Client: The target is an endolysin, with this sequence: MKKAKGAIIACAIALIIANVKSTDPEIRTSAEGLALIAKFEGCSLRAYKCPNDVLTVGIGSTAAGGEKIIAGKIYTNEEIAARYKKDIKAVEHCLNQHFNGALMTQKQFDAMVSLGLNVGCGNLKTYYSTRLGKRLQTTIHKRAQAKQFAEMCERITDFDRSGGRKVRGLTIRRQEEKALCLK

The starting minibinder is: DGRRARMSPEEIAEFRRAALAKGLTLEEALEILRAVLFPDDDFTDEDEREYQRLVREVREEYRREARRR

Predicted starting complex, target first:
């Protein structure tokens, strides 16, 4: 595989997943789920700025996860795997704590980890209603709390906006995540 | 284009060595390869044949490592 996509240096995805699975057996997300997330997020050994001007490295990893990012550094695949593992564990915790994750099937869980990594635990639980001027519980969160997991999967496609506008790339990703969820 | 290989032969060989060194089972290693190389829902007969060829190669490497003990 070519190593560069503009300013990025491509990762060895299979090695990263091998590292994650071999170093933390408690991670529930499957190899299929980890590969799917990497497909959607892309991967770079060097930090780049995402469209929202947020410094990002590896597989969608930002400083929001608590690990600083060193601009200009070329990370190893092992360092990226460590970041990926930490980010995945945080999403799994969110799902187990707030979404009845332990009761989901493997495919439901994998899909929700992909969504949760992308939008963040907070945005998975609540959203700001411009019409009502306040934050409201998301429908996906309500369905998961009620253990209505098929209905939960249907709501994945609600998360297709950035900056108030539908984004084609998010729409495509959400459809694929929903399809996995409903298998 | 969704069928394009995502790993070069050199990358696959490096992965095989790393999976052995990390103590992954044969099944775990094959799951990772399948997920990375064939990510789409529409797994074709050609994809299956290519995957089965890789399975044989990986299995042989695991067998070879076992005999070195």
């Amino acid at each position: 595989m070519k190593k560069a996509k503009g300013a990025i240096i491509a990762c060895a995805i299979a090695l990263i997943i091998a590292n994650v699975k071999s170093t933390d057996p408690e991670i529930r997300t499957s190899a299929e789920g980890l590969a799917l997330i990497a497909k959607f997020e892309g991967c770079s050994l060097r930090a780049y700025k995402c469209p929202n001007d947020v410094l990002t490295v590896g597989i969608g990893s930002t400083a929001a996860g608590g690990e600083k990012i060193i601009a200009g550094k070329i990370y190893t695949n092992e360092e990226i795997a460590a970041r990926y593992k930490k980010d995945i564990k945080a999403v799994e915790h969110c799902l187990n704590q707030h979404f009845n994750g332990a009761l989901m099937t493997q495919k439901q869980f994998d899909a929700m980890v992909s969504l949760g990594l992308n939008v963040g635990c907070g945005n998975l639980k609540t959203y700001y209603s411009t019409r009502l001027g306040k934050r409201l519980q998301t429908t996906i969160h309500k369905r998961a709390q009620a253990k209505q997991f098929a209905e939960m999967c249907e709501r994945i496609t609600d998360f297709d906006r950035s900056g108030g506008r539908k984004v084609r790339g998010l729409t495509i990703r959400r459809q694929e995540e929903k399809a996995l969820c409903l298998k | 284009d969704g069928r394009r290989a995502r790993m070069s032969p050199e990358e696959i060989a490096e992965f095989r060595r790393a999976a052995l060194a990390k103590g992954l089972t044969l099944e775990e290693a094959l799951e990772i390869l399948r997920a990375v190389l064939f990510p789409d829902d529409d797994f074709t007969d050609e994809d299956e044949r290519e995957y089965q060829r890789l399975v044989r190669e990986v299995r042989e490497e695991y067998r070879r490592e076992a005999r070195r003990r």

Consultant: None of these binders has been made or tested, so every structure and binding effect is a prediction.

Client: Does the I32V variant lose or gain affinity relative to the starting sequence?

Consultant: It is predicted to lose a great deal. Ile32, in the binder's second helix, packs against the target's Ala14, Ile17 and Ala18, and with valine no reliable complex emerges. Valine is only one carbon smaller, which suggests that this shallow, nonpolar surface needs isoleucine's full reach. The starting sequence remains the parent.

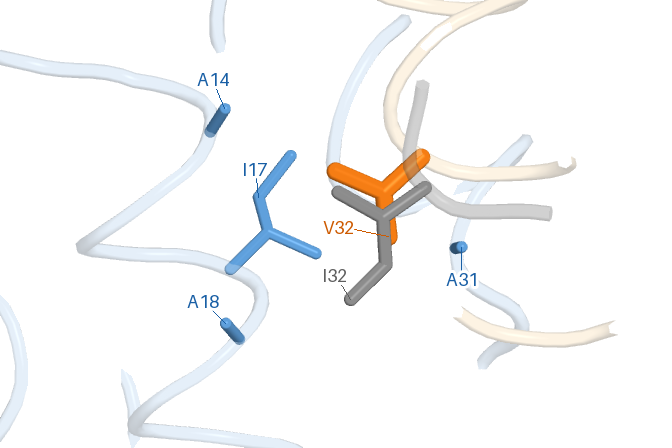
I32V beside target Ala14, Ile17, Ala18 and Ala31, with the old side chain gray, the new one orange and target residues blue. In every panel, a dashed line is a polar contact in that particular model; a bond that most other predictions lack is treated as absent in the text.

Client: Is binding preserved, improved or reduced following F15K/L24T/A35F/D41W?

Consultant: Greatly reduced in the prediction, with no trustworthy pose. In the parent, binder Phe15, in the first helix, covers target Ala14 and Leu15, while loop residue Leu24 covers target Ala18 and Ser22. Both become more polar. Phenylalanine adds bulk where binder Ala35 meets target Ala31, and tryptophan cannot keep binder Asp41's salt bridge to target Lys183. Any of these could be responsible.

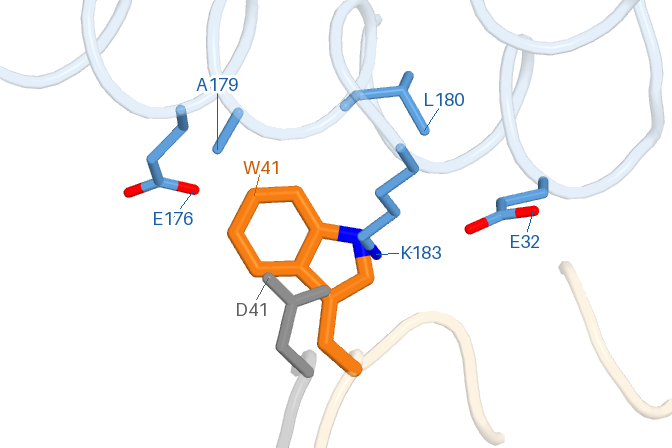
D41W overlaid on the parent's pose, near target Glu32, Glu176 and Lys183.

Client: Is binding worse or better with E14L/E31V/A35V/D41E?

Consultant: Far worse, as modelled, and the binder has no convincing placement. The parent's Glu14 rests on target Leu15, its Ala35 sits against target Ala31, and its Glu31 only grazes that alanine. The new valines are poorer helix formers, and glutamate at 41 keeps the charge that pairs with target Lys183 but extends it further. Their separate effects are unknown.

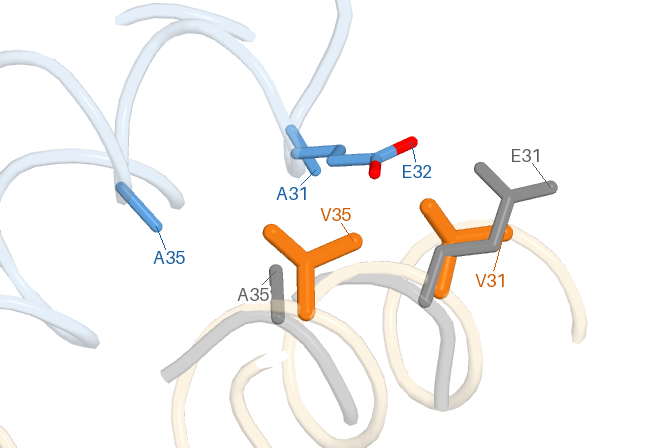
A35V and E31V overlaid on the parent's pose, with target Ala31, Glu32 and Ala35.

Client: Does A5F weaken or strengthen the association with the target?

Consultant: It is predicted to strengthen it. Ala5, in the binder's N-terminal loop, has no steady contact, whereas phenylalanine packs against target Ile13, Ala38 and Lys39. Lysine's hydrocarbon stem can support a ring, so the gain probably comes from burying nonpolar surface. The design improves even though binder Asp40 loses its salt bridge to target Lys39. A5F joins the parent sequence.

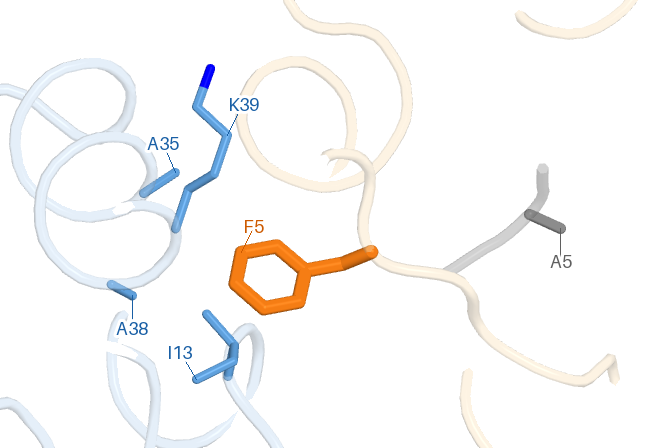
A5F with target Ile13, Ala35, Ala38 and Lys39, the old binder overlaid on the new pose.

Client: Does F5H gain or lose affinity against that parent?

Consultant: It loses affinity in the prediction. Histidine only brushes target Lys39 and gives up the packing on target Ile13 and Ala38. Binder Asp40 regains its salt bridge, but that does not compensate. A smaller, more polar ring seems a poor match for this patch, so Phe5 stays.

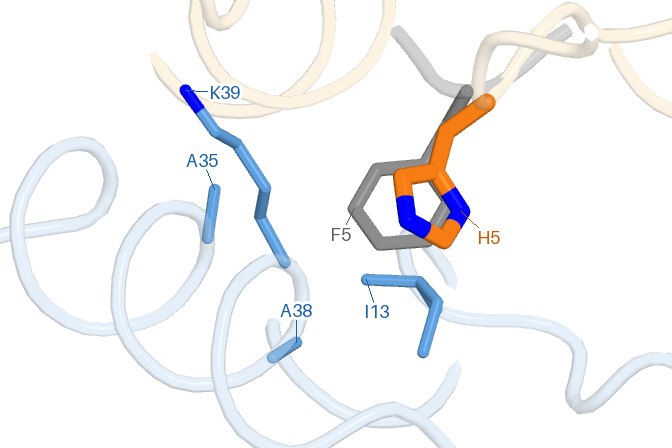
F5H beside target Ile13, Ala35, Ala38 and Lys39.

Client: Does R3L/K22T/E31W/I32Y preserve, improve or reduce binding?

Consultant: Predicted binding is sharply reduced, and the pose becomes uncertain. Leucine removes the charge that binder Arg3 offers target Glu176 in this parent. Threonine shortens binder Lys22, which lies along target Ala18, Asn19 and Ser22 from the first helix. Large rings replace binder Glu31, now packed on target Ala31, and the size-sensitive Ile32. Crowding is plausible, but no substitution is isolated.

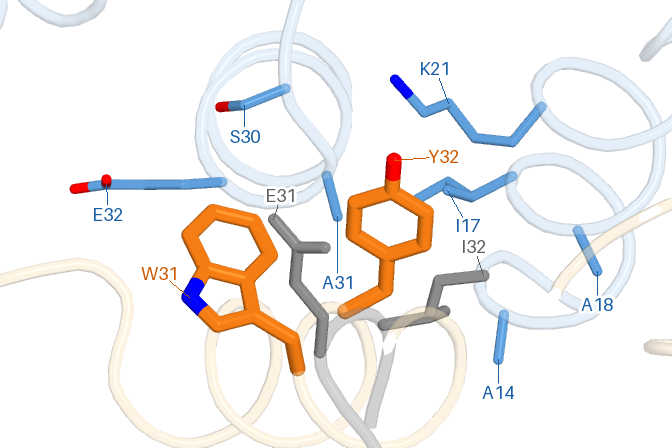
I32Y and E31W overlaid on the parent's pose, near target Ala14, Ile17, Ala18 and Ala31.

Client: Is binding better or worse with F5Q/E14W/K22M/D40W?

Consultant: Much worse by prediction, with no dependable binding mode. Glutamine takes away the binder ring that covers target Ile13, Ala38 and Lys39, a likely cost given the histidine result. But the binder's contacts with target Leu15, through Glu14, and Asn19, through Lys22, may also suffer, and a bulky tryptophan replaces the now unengaged Asp40.

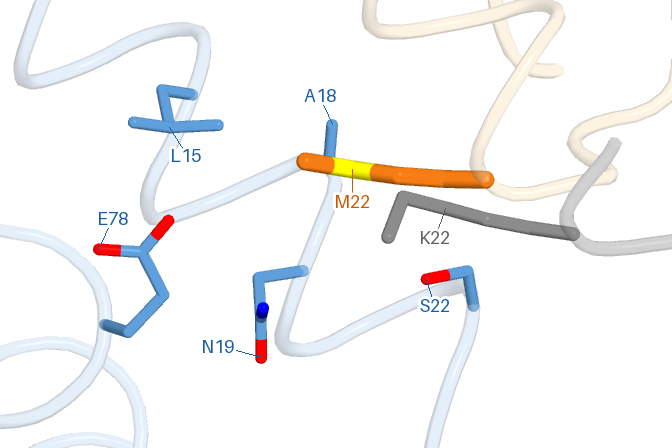
K22M with target Leu15, Ala18, Asn19 and Ser22.

Client: Does K22R strengthen or weaken the association?

Consultant: It is expected to do neither. Arginine keeps lysine's packing on target Ala18, Asn19 and Ser22 and adds a hydrogen bond to that serine. Both side chains are long and positive, and the new bond may simply replace one to water. The parent keeps Lys22.

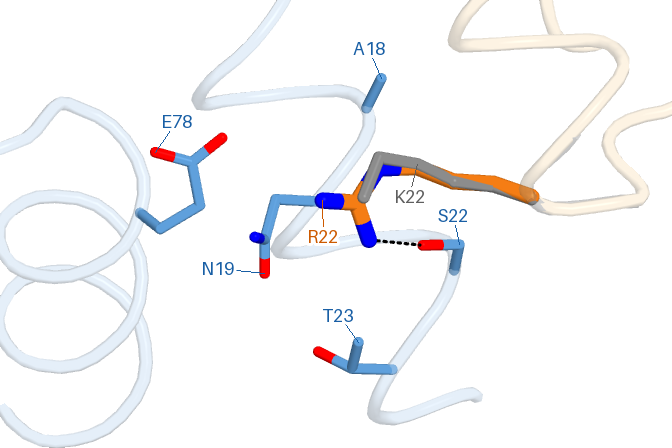
K22R beside target Ala18, Asn19, Ser22 and Thr23.

Client: Does E14D/K22A/E31R/D40S lose or gain affinity?

Consultant: The computed loss is large, and no credible complex forms. Shortening binder Glu14 and Lys22 probably withdraws packing from target Leu15 and from target Ala18, Asn19 and Ser22, respectively. The design also reverses the charge at binder position 31, against target Ala31, and changes the loop's Asp40, which has no steady contact. The blame cannot be divided.

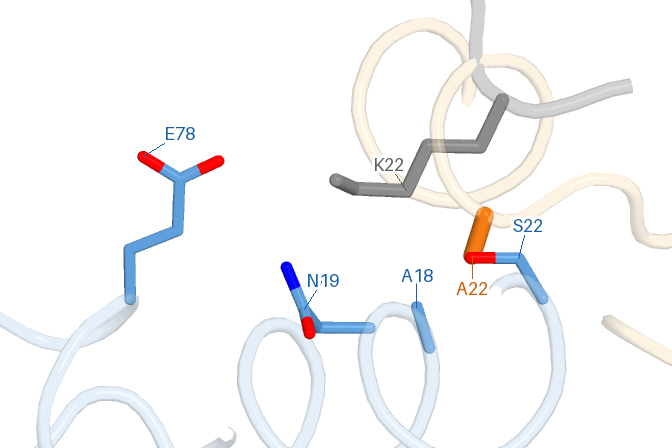
K22A overlaid on the parent's pose, with target Ala18, Asn19 and Ser22.

Client: Is binding preserved, improved or reduced following R4L/K22R/D40P/F43L?

Consultant: Improved, according to the prediction. Binder Arg4 has no steady contact, but Leu4 packs on target Ala35 and Lys39, extending the area its neighbor Phe5 covers. Binder Arg22 again hydrogen-bonds to target Ser22. In a binder loop, Pro40 just touches target Glu32, and position 43 stays unengaged. Since K22R alone changes little, Leu4 is a plausible contributor, though it is never tried alone. All four substitutions enter the parent sequence.

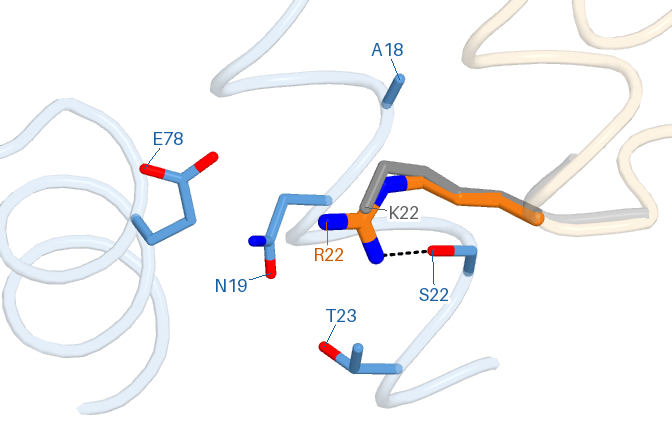
K22R with target Ala18, Asn19, Ser22 and Thr23.

Client: Is binding worse or better with F5L/M7N/R22Y/A35E?

Consultant: Far worse in the model, and the pose shifts. Binder Leu5 loses the patch around target Ile13, and Asn7 loses methionine's contact with target Ala14. Binder Tyr22 keeps arginine's packing without its hydrogen bond. Where the binder's Ala35 sat against target Ala31 and Glu32, glutamate now brings a like charge close to Glu32, probably causing repulsion.

Binder Val36 and Leu37 pick up target Ile13 and Ala14, respectively. However, binder Leu4 leaves target Ala35, Phe15 leaves target Leu15, and the salt bridge to target Lys183 breaks.

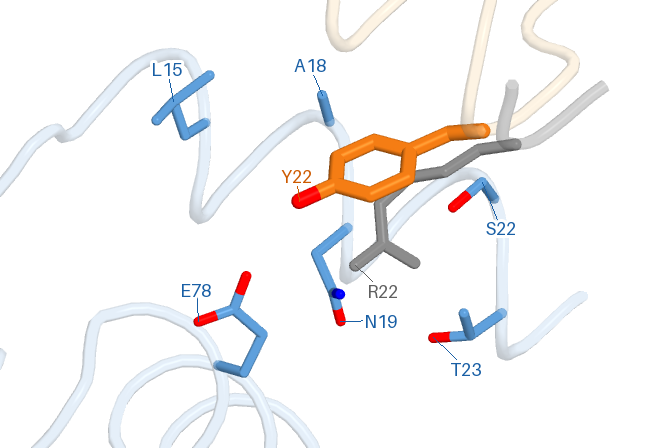
R22Y beside target Leu15, Ala18, Asn19 and Ser22.

Client: Does G2R/L4F/L20I/A29V weaken or strengthen the association?

Consultant: It is predicted to weaken it. Binder Phe4 keeps leucine's contacts and also reaches target Leu36, while positions 2, 20 and 29 have no steady target contact before or after. Elsewhere, binder Glu14 loses target Leu15, Arg22 loses target Ala18, and Ala35 loses target Glu32. The larger ring or the branched residues in the helices might alter how the binder sits, so a local gain need not help overall.

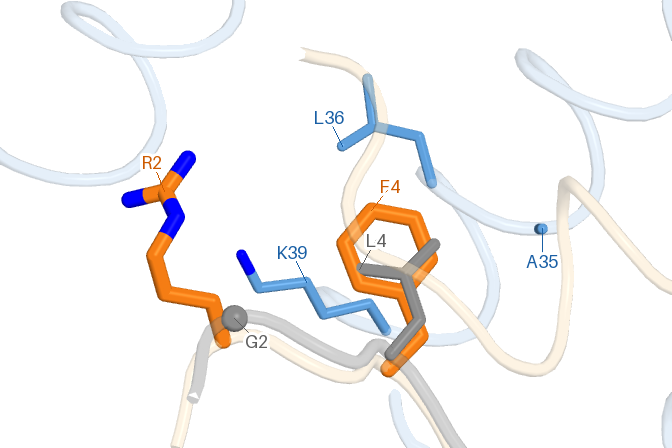
L4F and G2R with target Ala35, Leu36 and Lys39.

Client: Does F15Y/L24A/E31D/V36L gain or lose affinity?

Consultant: It is expected to lose heavily, with no well-defined pose. Tyrosine adds a hydroxyl to the binder ring that covers nonpolar target Ala14 and Leu15. Binder positions 24 and 31 shrink where they meet target Ala18 and Ala31, respectively, and Val36, in the second helix, grows against target Ala14. Together, these modest changes may spoil a close fit.

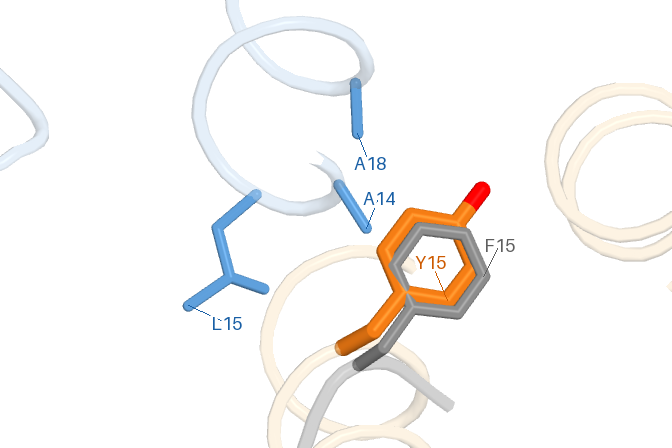
F15Y beside target Ala14, Leu15 and Ala18.

Client: Does F15L/R22N/V36M/D41Y preserve, improve or reduce binding?

Consultant: Modelled binding is greatly reduced, and the binder cannot be placed with confidence. Binder Phe15 and Val36, both on target Ala14, change shape while staying hydrophobic. Asparagine lacks the reach of binder Arg22 along target Ala18, Asn19 and Ser22, and tyrosine lacks the charge for target Lys183. Which matters most is unresolved.

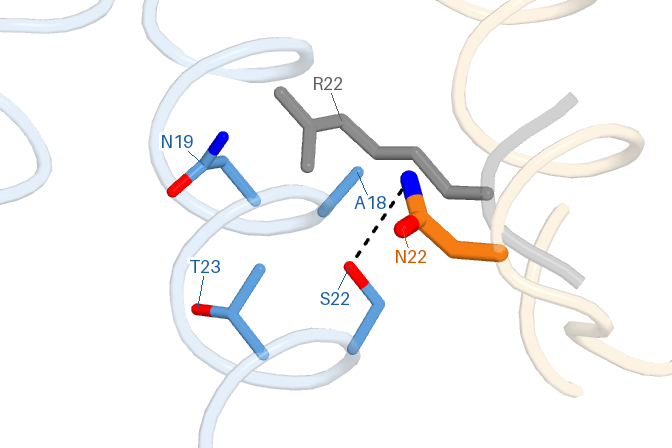
R22N with target Ala18, Asn19, Ser22 and Thr23.

Client: Is binding better or worse with R64E?

Consultant: Neither; the prediction is about unchanged. Position 64 lies in the binder's third helix, and neither residue makes steady contact with the target, which probably explains why a charge reversal is tolerated. The parent keeps Arg64.

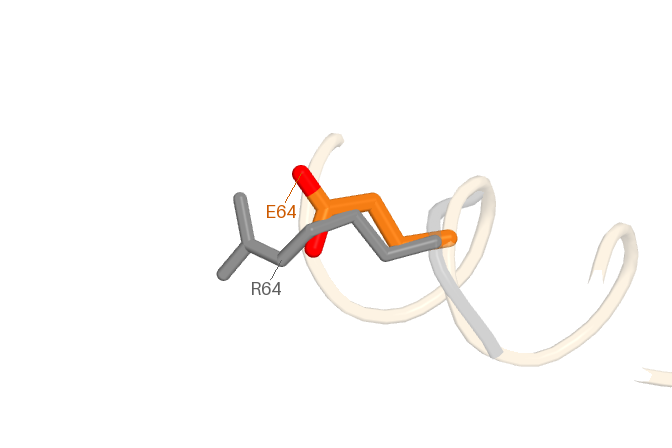
R64E, with no target residue close enough to be drawn.

Client: Does E31I strengthen or weaken the association?

Consultant: It weakens the predicted association. Binder Glu31 packs on target Ala31, whereas isoleucine hardly reaches it. Glutamate's flexible stem may lie against the alanine in a way that a stiffer, branched side chain cannot, despite being more hydrophobic. Glu31 stays.

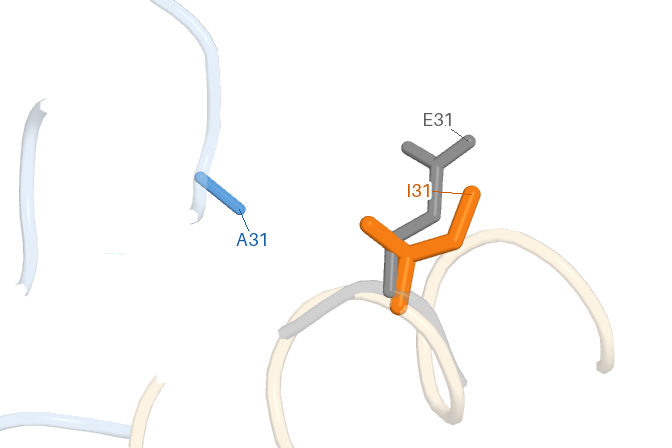
E31I beside target Ala31.

Client: Does D45P lose or gain affinity?

Consultant: Neither, as predicted. Position 45 has no steady target contact with either residue. Proline often disrupts helices, but this site is at the beginning of the binder's third helix, where it is usually easier to accommodate. The parent keeps Asp45.

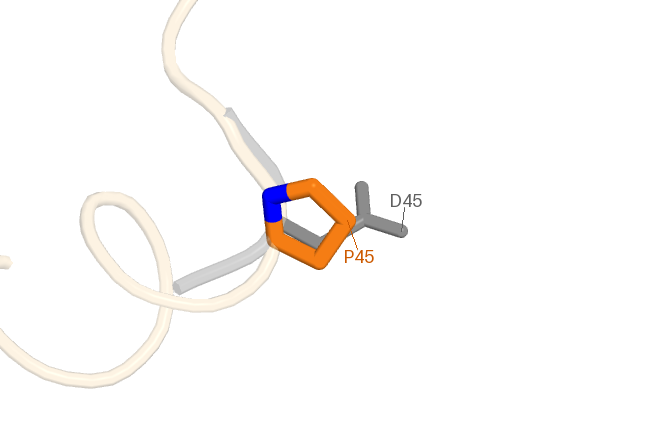
D45P, with no target residue near enough to be shown.

Client: Which design is best overall?

Consultant: The one carrying R4L/A5F/K22R/D40P/F43L, which is predicted to bind far better than the start and has a confidently modelled interface.

Its sequence is: DGRLFRMSPEEIAEFRRAALARGLTLEEALEILRAVLFPPDDLTDEDEREYQRLVREVREEYRREARRR

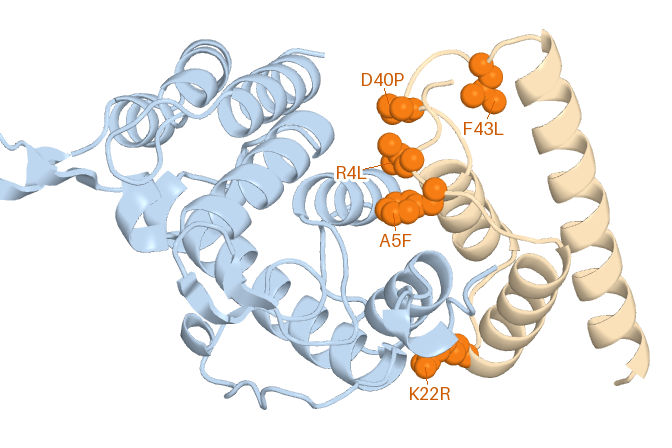
The final complex, with the target pale blue, the binder pale orange and the side chains that differ from the start as orange spheres.

Client: What does this target want from a binder?

Consultant: The predictions favor closely fitted nonpolar side chains on its alanine-rich helices. Single substitutions give the clearest evidence: binder Ile32 on target Ala14, Ile17 and Ala18, Phe5 on target Ile13, Ala38 and Lys39, and Glu31 on target Ala31. At binder position 22, lysine and arginine serve about equally along target Ala18, Asn19 and Ser22.

The remaining preferences rest on contacts and combined substitutions, so they are less certain. They favor binder Leu4 on target Ala35 and Lys39, and hydrophobic Met7, Phe15, Leu24 and Val36 around target Ala14, Leu15 and Ala18. They also favor keeping binder Glu14 against target Leu15, a small residue at 35 facing target Ala31 and Glu32, and Asp41 paired with target Lys183.

The predictions argue against trimming binder Ile32, making position 5 small or polar, putting isoleucine at 31 and, more tentatively, placing a negative charge near target Glu32. Every design that replaces several established contact residues at once fares much worse, whereas both improvements keep the core and add nonpolar packing from previously unengaged positions in the binder's N-terminal loop.